Mutating a nanobody against a cupin protein

The target is a mannose-6-phosphate isomerase-like protein of the cupin superfamily, from Actinomycetes, possibly a single domain of it.

Target sequence: MLTKITPAAEAASLDEYWSQRVLTAANGNLFKVAKGLGSTRWHAHDDQDETFLMLAGTLTVHLRDGSVELTPGDLLVIPRGVEHRPEAAGEARFLLVGPEVTSTEAGGKPA

Starting nanobody (both chains are numbered sequentially): DVQLQASGGGSVQAGGSLRLSCVASQNINSFQYMGWYRQVPGSQRERVALILPKVTEYAGSVEGRFTISRDNAKNSIYLQMNNLKPEDSAVYYCRAVSSSSYWGQGTQVTVSS

All structures and effects here come from computer predictions, and none has been confirmed by experiment.

1. Q: What does E57S, in the nanobody's CDR2, do to the starting design? A: Predicted binding is greatly reduced. The binder's Glu57 hydrogen-bonds to the backbone of target Ala26, Asn27 and Gly28 and rests against the first two. With serine, no reliable complex emerges. A carboxylate can accept hydrogen bonds from several backbone NH groups at once, which a short hydroxyl side chain probably cannot match. The starting design remains the incumbent.

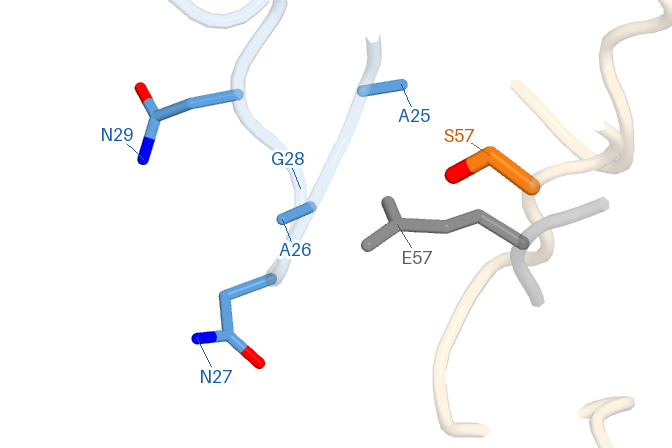
E57S beside target residues Ala25 to Asn29, with the old side chain gray, the new one orange and the target's residues blue. The close-ups each come from a single predicted structure, whose polar contacts are dashed; the text counts only contacts that most of the models share.

2. Q: How does the CDR1 mutation Y33E fare? A: The mutant is expected to be a far weaker binder and is discarded. The binder's Tyr33 lies against target Val22, Leu30 and Val101 and hydrogen-bonds to target Glu100, whereas the mutant has no dependable docked position. Glutamate presumably fails twice over, removing the ring from a hydrophobic patch and placing one negative charge beside another.

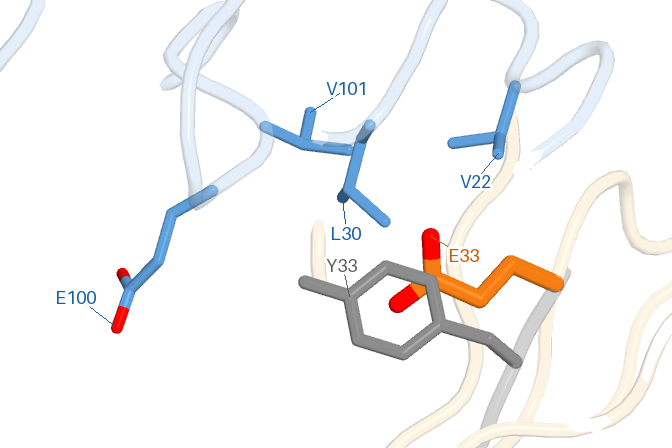
Y33E with target Val22, Leu30, Glu100 and Val101.

3. Q: What follows from Q32V, also in CDR1? A: Predicted binding is sharply reduced, so the incumbent stays. The binder's Gln32 hydrogen-bonds to the backbone of target Gln20 and Val22 and also leans on Val22. With valine, the nanobody cannot be placed with confidence. Valine's side chain is shorter and forms no hydrogen bonds, which suggests that hydrophobic contact cannot replace a well-placed amide here.

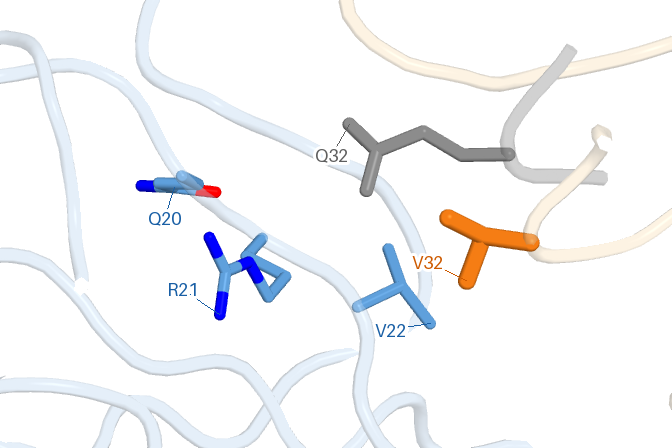
Q32V with target Gln20, Arg21 and Val22.

4. Q: What is the effect of E57D in CDR2? A: Predicted binding is essentially unchanged, and Glu57 is kept. Aspartate still hydrogen-bonds to the backbone of target Asn27 and Gly28 and touches Ala26, although the bond to Ala26 and the packing on Asn27 go. Elsewhere, binder Tyr37 loses its hydrogen bond to target Glu100, binder Arg47 loses its salt bridge to the same residue, and binder Val97 leaves target Val101. These losses have surprisingly little effect. Compared with serine, the result suggests that the carboxylate matters more than its exact reach.

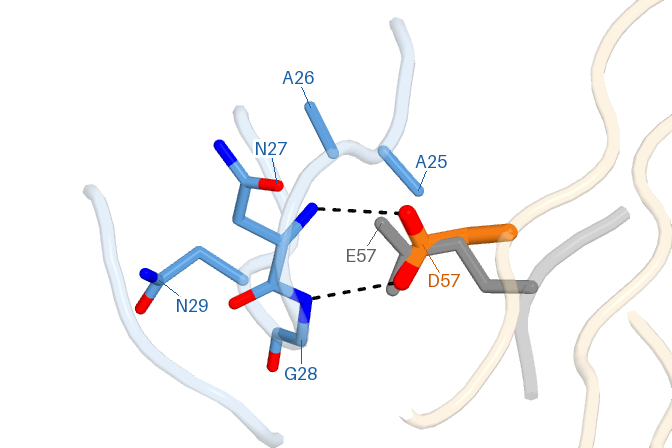
E57D with target residues Ala25 to Asn29.

5. Q: What does V55N do in CDR2? A: This mutant is expected to be a weaker binder and is dropped. The binder's Val55 only grazes target Thr24 and Ala25, while asparagine hydrogen-bonds to Thr24 and the backbone of Ala25. Meanwhile, binder Tyr37 and Val97 lose their contacts with target Glu100 and Val101, respectively. The same losses are tolerated with E57D, so they are an incomplete explanation. Perhaps the new bonds do not repay the cost of taking an amide out of water.

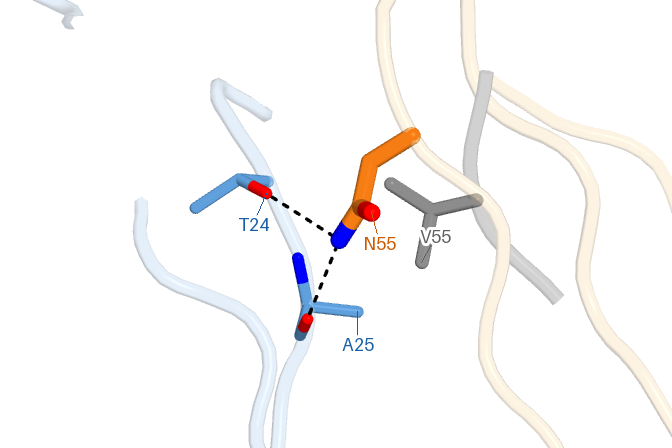
V55N with target Thr24 and Ala25.

6. Q: How does S99Q, in CDR3, compare with the incumbent? A: Predicted binding stays about level, and the mutation is not adopted. The binder's Ser99 brushes target Thr104. The longer glutamine comes near target Ser19, Ser103, Thr104 and Lys109 but engages none firmly, so its extra reach seems to add little.

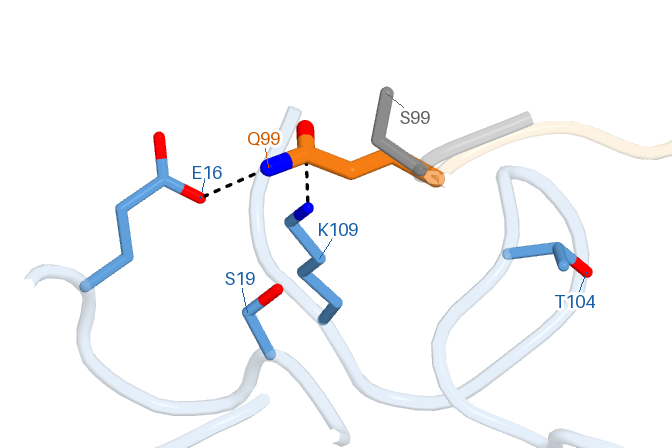
S99Q with target Glu16, Ser19, Thr104 and Lys109.

7. Q: What happens with L50F in CDR2? A: Predicted binding is improved. The binder's Leu50 makes only glancing contact with target Ala25 and Leu30, while phenylalanine sits firmly against both. The larger hydrophobic side chain probably fills space that leucine leaves open on this nonpolar surface. This mutant becomes the incumbent.

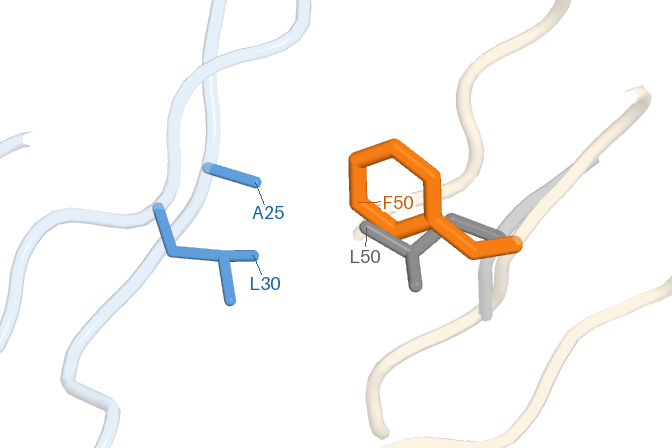
L50F with target Ala25 and Leu30.

8. Q: What does Y33W do to the new incumbent? A: Predicted binding is greatly reduced, and Tyr33 stays. In the incumbent, this tyrosine covers target Val22 and Leu30 and hydrogen-bonds to target Glu100. The tryptophan mutant yields no trustworthy complex. Being aromatic is apparently not enough: the double ring may be too bulky, and its NH cannot simply take the place of the tyrosine hydroxyl.

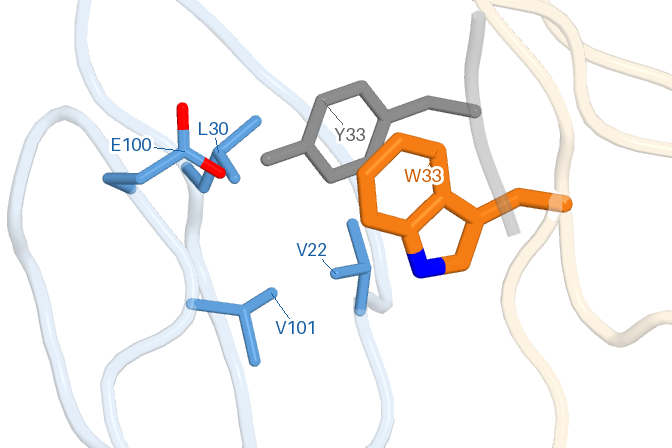
Y33W with target Val22, Leu30, Glu100 and Val101.

9. Q: How do Y33H, V55P and S100Y, one in each CDR, fare together? A: The triple mutant is expected to be a much weaker binder and is set aside. Beforehand, binder Tyr33 contacts target Val22, Leu30 and Glu100, binder Val55 rests on target Ala25, and binder Ser100 has no lasting partner. Afterward, the docking is too uncertain to interpret. Losing tyrosine is a plausible cause, given the other mutants at position 33, but proline could also distort CDR2, and the three effects cannot be separated.

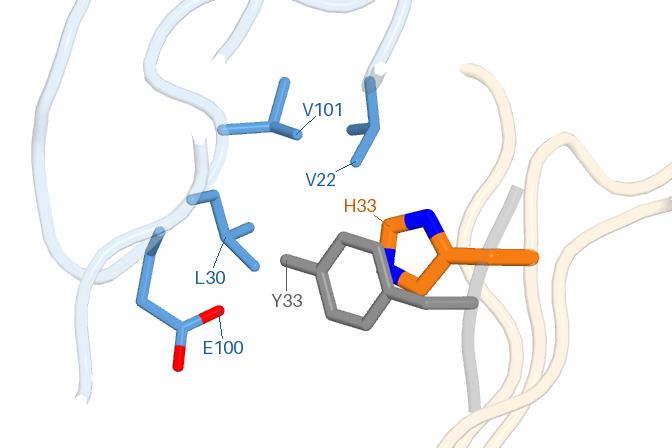
Y33H with target Val22, Leu30, Glu100 and Val101.

10. Q: What comes of R95K in CDR3? A: The mutant is expected to be a stronger binder and becomes the incumbent, carrying L50F with it. Arginine and lysine at this binder position both form a salt bridge with target Glu100, so the contacts do not explain the gain. Lysine's smaller charged group may fit more easily around a glutamate that also receives binder Tyr33, Tyr37 and Arg47.

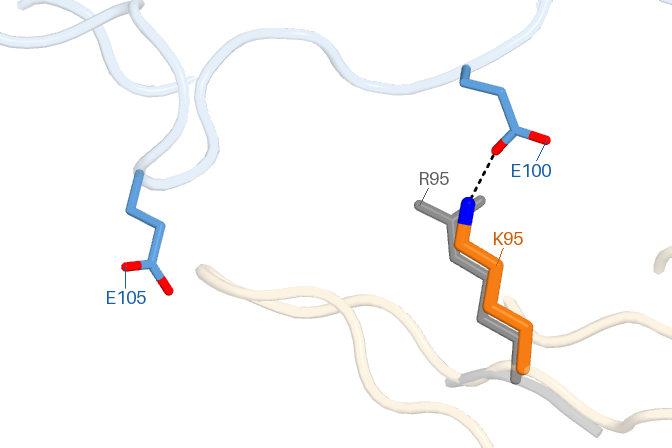
R95K with target Glu100 and Glu105.

11. Q: What does the CDR3 mutation S98D do? A: Predicted binding is effectively unchanged, so the incumbent stands. The binder's Ser98 has no consistent contact with the target, and aspartate merely skims target Thr104. The added charge finds no partner, which probably accounts for the neutral result.

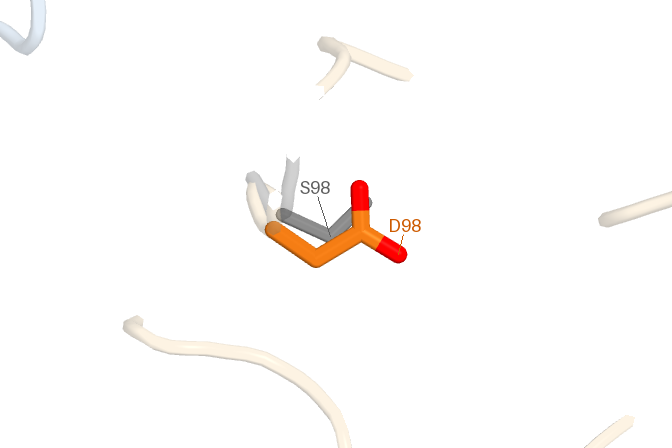
S98D, with no target residue close enough to be drawn.

12. Q: What is the combined effect of F50M and V55I in CDR2 and S98G in CDR3? A: Predicted binding is improved, and all three mutations enter the incumbent. At binder position 50, methionine keeps phenylalanine's contact with target Leu30 but gives up target Ala25. At position 55, isoleucine lies against target Thr24, where valine lay against Ala25, and binder Leu52 loses its own contact with Thr24. Neither serine nor glycine at binder position 98 holds on to the target. The hydrophobic side chains of CDR2 may share this surface more comfortably, or glycine may relax CDR3, but no single mutation can be credited.

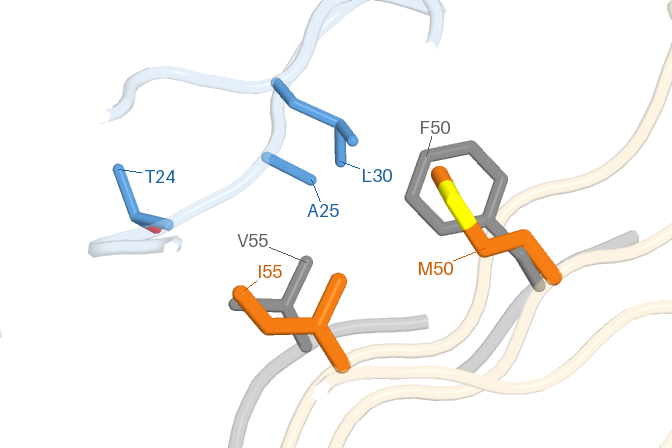
F50M and V55I with target Thr24, Ala25 and Leu30.

13. Q: How does S100Q, in CDR3, turn out? A: Predicted binding is about the same, and serine is retained. In this incumbent, binder Ser100 hydrogen-bonds to the backbone of target Thr104, which glutamine only brushes. Binder Tyr33, meanwhile, gains packing against target Glu100. Either the two changes offset each other or the serine's bond contributes little.

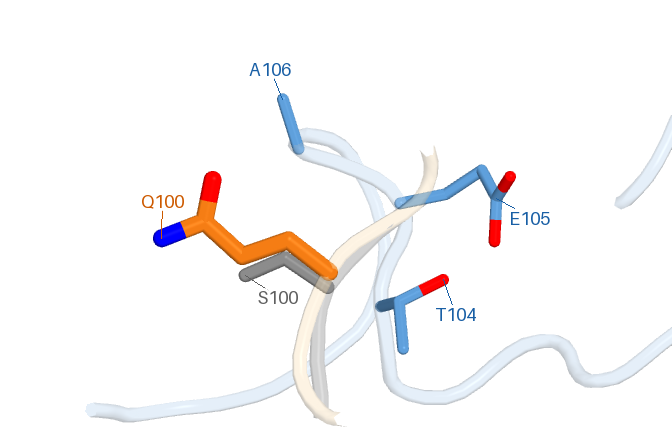
S100Q with target Thr104, Glu105 and Ala106.

14. Q: What results from Q32R in CDR1? A: Predicted binding is greatly reduced, so Gln32 stays. Arginine keeps the hydrogen bond to the backbone of target Gln20 and adds bonds to target Ser19 and Ser103, but it loses both the backbone bond and the packing at target Val22. Binder Leu52 now touches Val22, and binder Glu57 loses its bond to the backbone of target Ala26. As with valine, the likely problem is losing glutamine's precise fit against the target backbone, for which the new bonds do not appear to compensate.

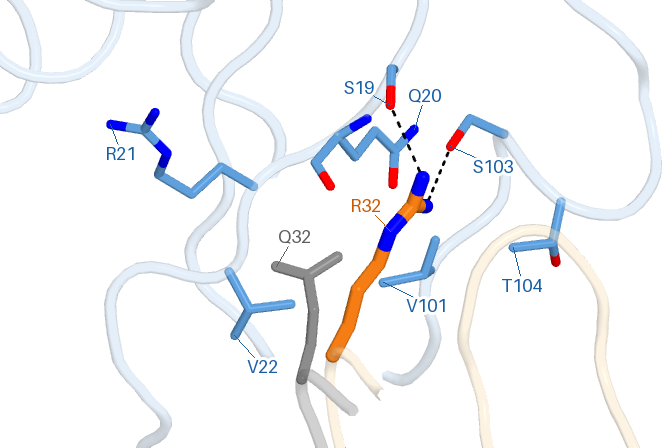
Q32R with target Ser19, Gln20, Arg21, Val22, Val101, Ser103 and Thr104.

15. Q: What does Y33R do in CDR1? A: The mutant is expected to be a far weaker binder, leaving the incumbent in place. Binder Tyr33 now packs against target Val22, Leu30 and Val101 and hydrogen-bonds to both Glu100 and the Val101 backbone. With arginine, no credible binding arrangement is found. Although its charge could complement Glu100, a flexible, charged side chain is probably a poor substitute for the ring on this hydrophobic patch.

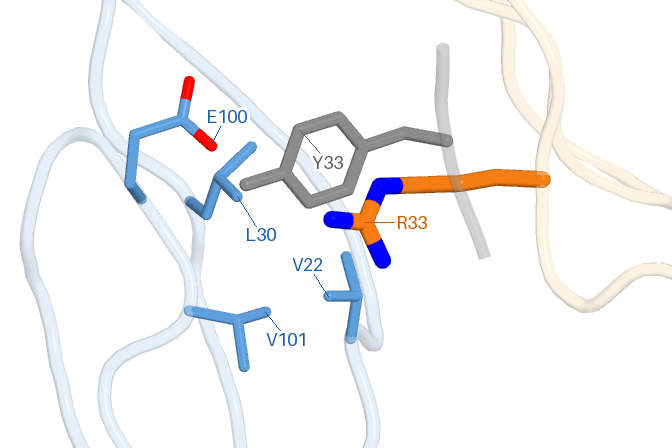
Y33R with target Val22, Leu30, Glu100 and Val101.

16. Q: What happens when Y33R is combined with E57T in CDR2 and S99N in CDR3? A: Predicted binding is steeply reduced, and none of the three is kept. In the incumbent, binder Tyr33 makes the contacts just described, Glu57 packs on target Ala25 and Ala26 and bonds to the backbone of Ala26 to Gly28, and Ser99 lightly touches target Ser103 to Ala106. The mutant has no reliable docked structure. Y33R alone causes a large drop, so the other two mutations cannot be judged, beyond their failure to rescue it.

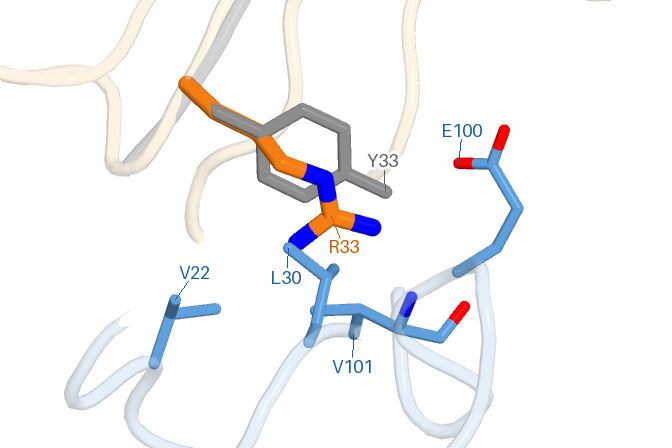
Y33R with target Val22, Leu30, Glu100 and Val101, shown with the mutant laid onto the earlier design's pose.

The best design overall is mutant 12, which differs from the start by L50M, V55I, R95K and S98G. It is expected to be a much stronger binder than the starting nanobody, and its interface is predicted with confidence.

Final sequence: DVQLQASGGGSVQAGGSLRLSCVASQNINSFQYMGWYRQVPGSQRERVAMILPKITEYAGSVEGRFTISRDNAKNSIYLQMNNLKPEDSAVYYCKAVGSSSYWGQGTQVTVSS

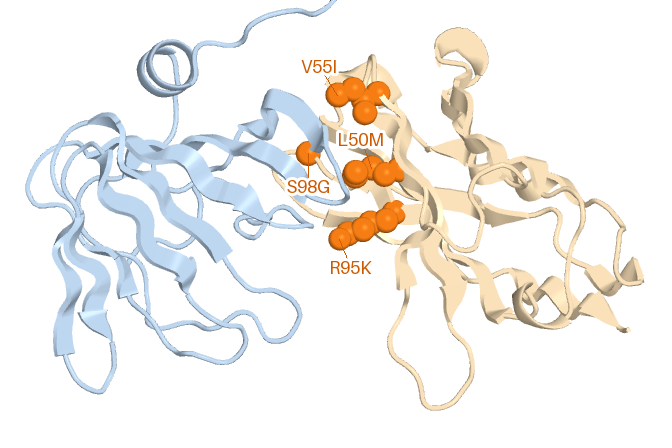
The whole final complex, with the target pale blue, the binder pale orange and the side chains that differ from the start as orange spheres.

Against this target, the predictions favor preserving three anchors on the binder. Gln32 supplies an amide for the backbone of target Gln20 and Val22. Tyr33 sets its ring against target Val22, Leu30 and Val101 while hydrogen-bonding to Glu100. Position 57 needs a carboxylate for the target backbone around Asn27 and Gly28, with glutamate and aspartate faring about equally.

Around these anchors, the predictions favor hydrogen-bond donors and positive charge for target Glu100, supplied by binder Tyr37, Arg47 and position 95, where lysine does better than arginine. They also favor hydrophobic side chains at binder positions 50, 52 and 55, facing target Thr24, Ala25 and Leu30, while binder Val97 covers target Val101. Single mutations at binder positions 98 to 100 make little difference. The changes to avoid are replacing Gln32 or Tyr33, removing the carboxylate at 57 and putting asparagine at 55, even when the substitution offers new hydrogen bonds.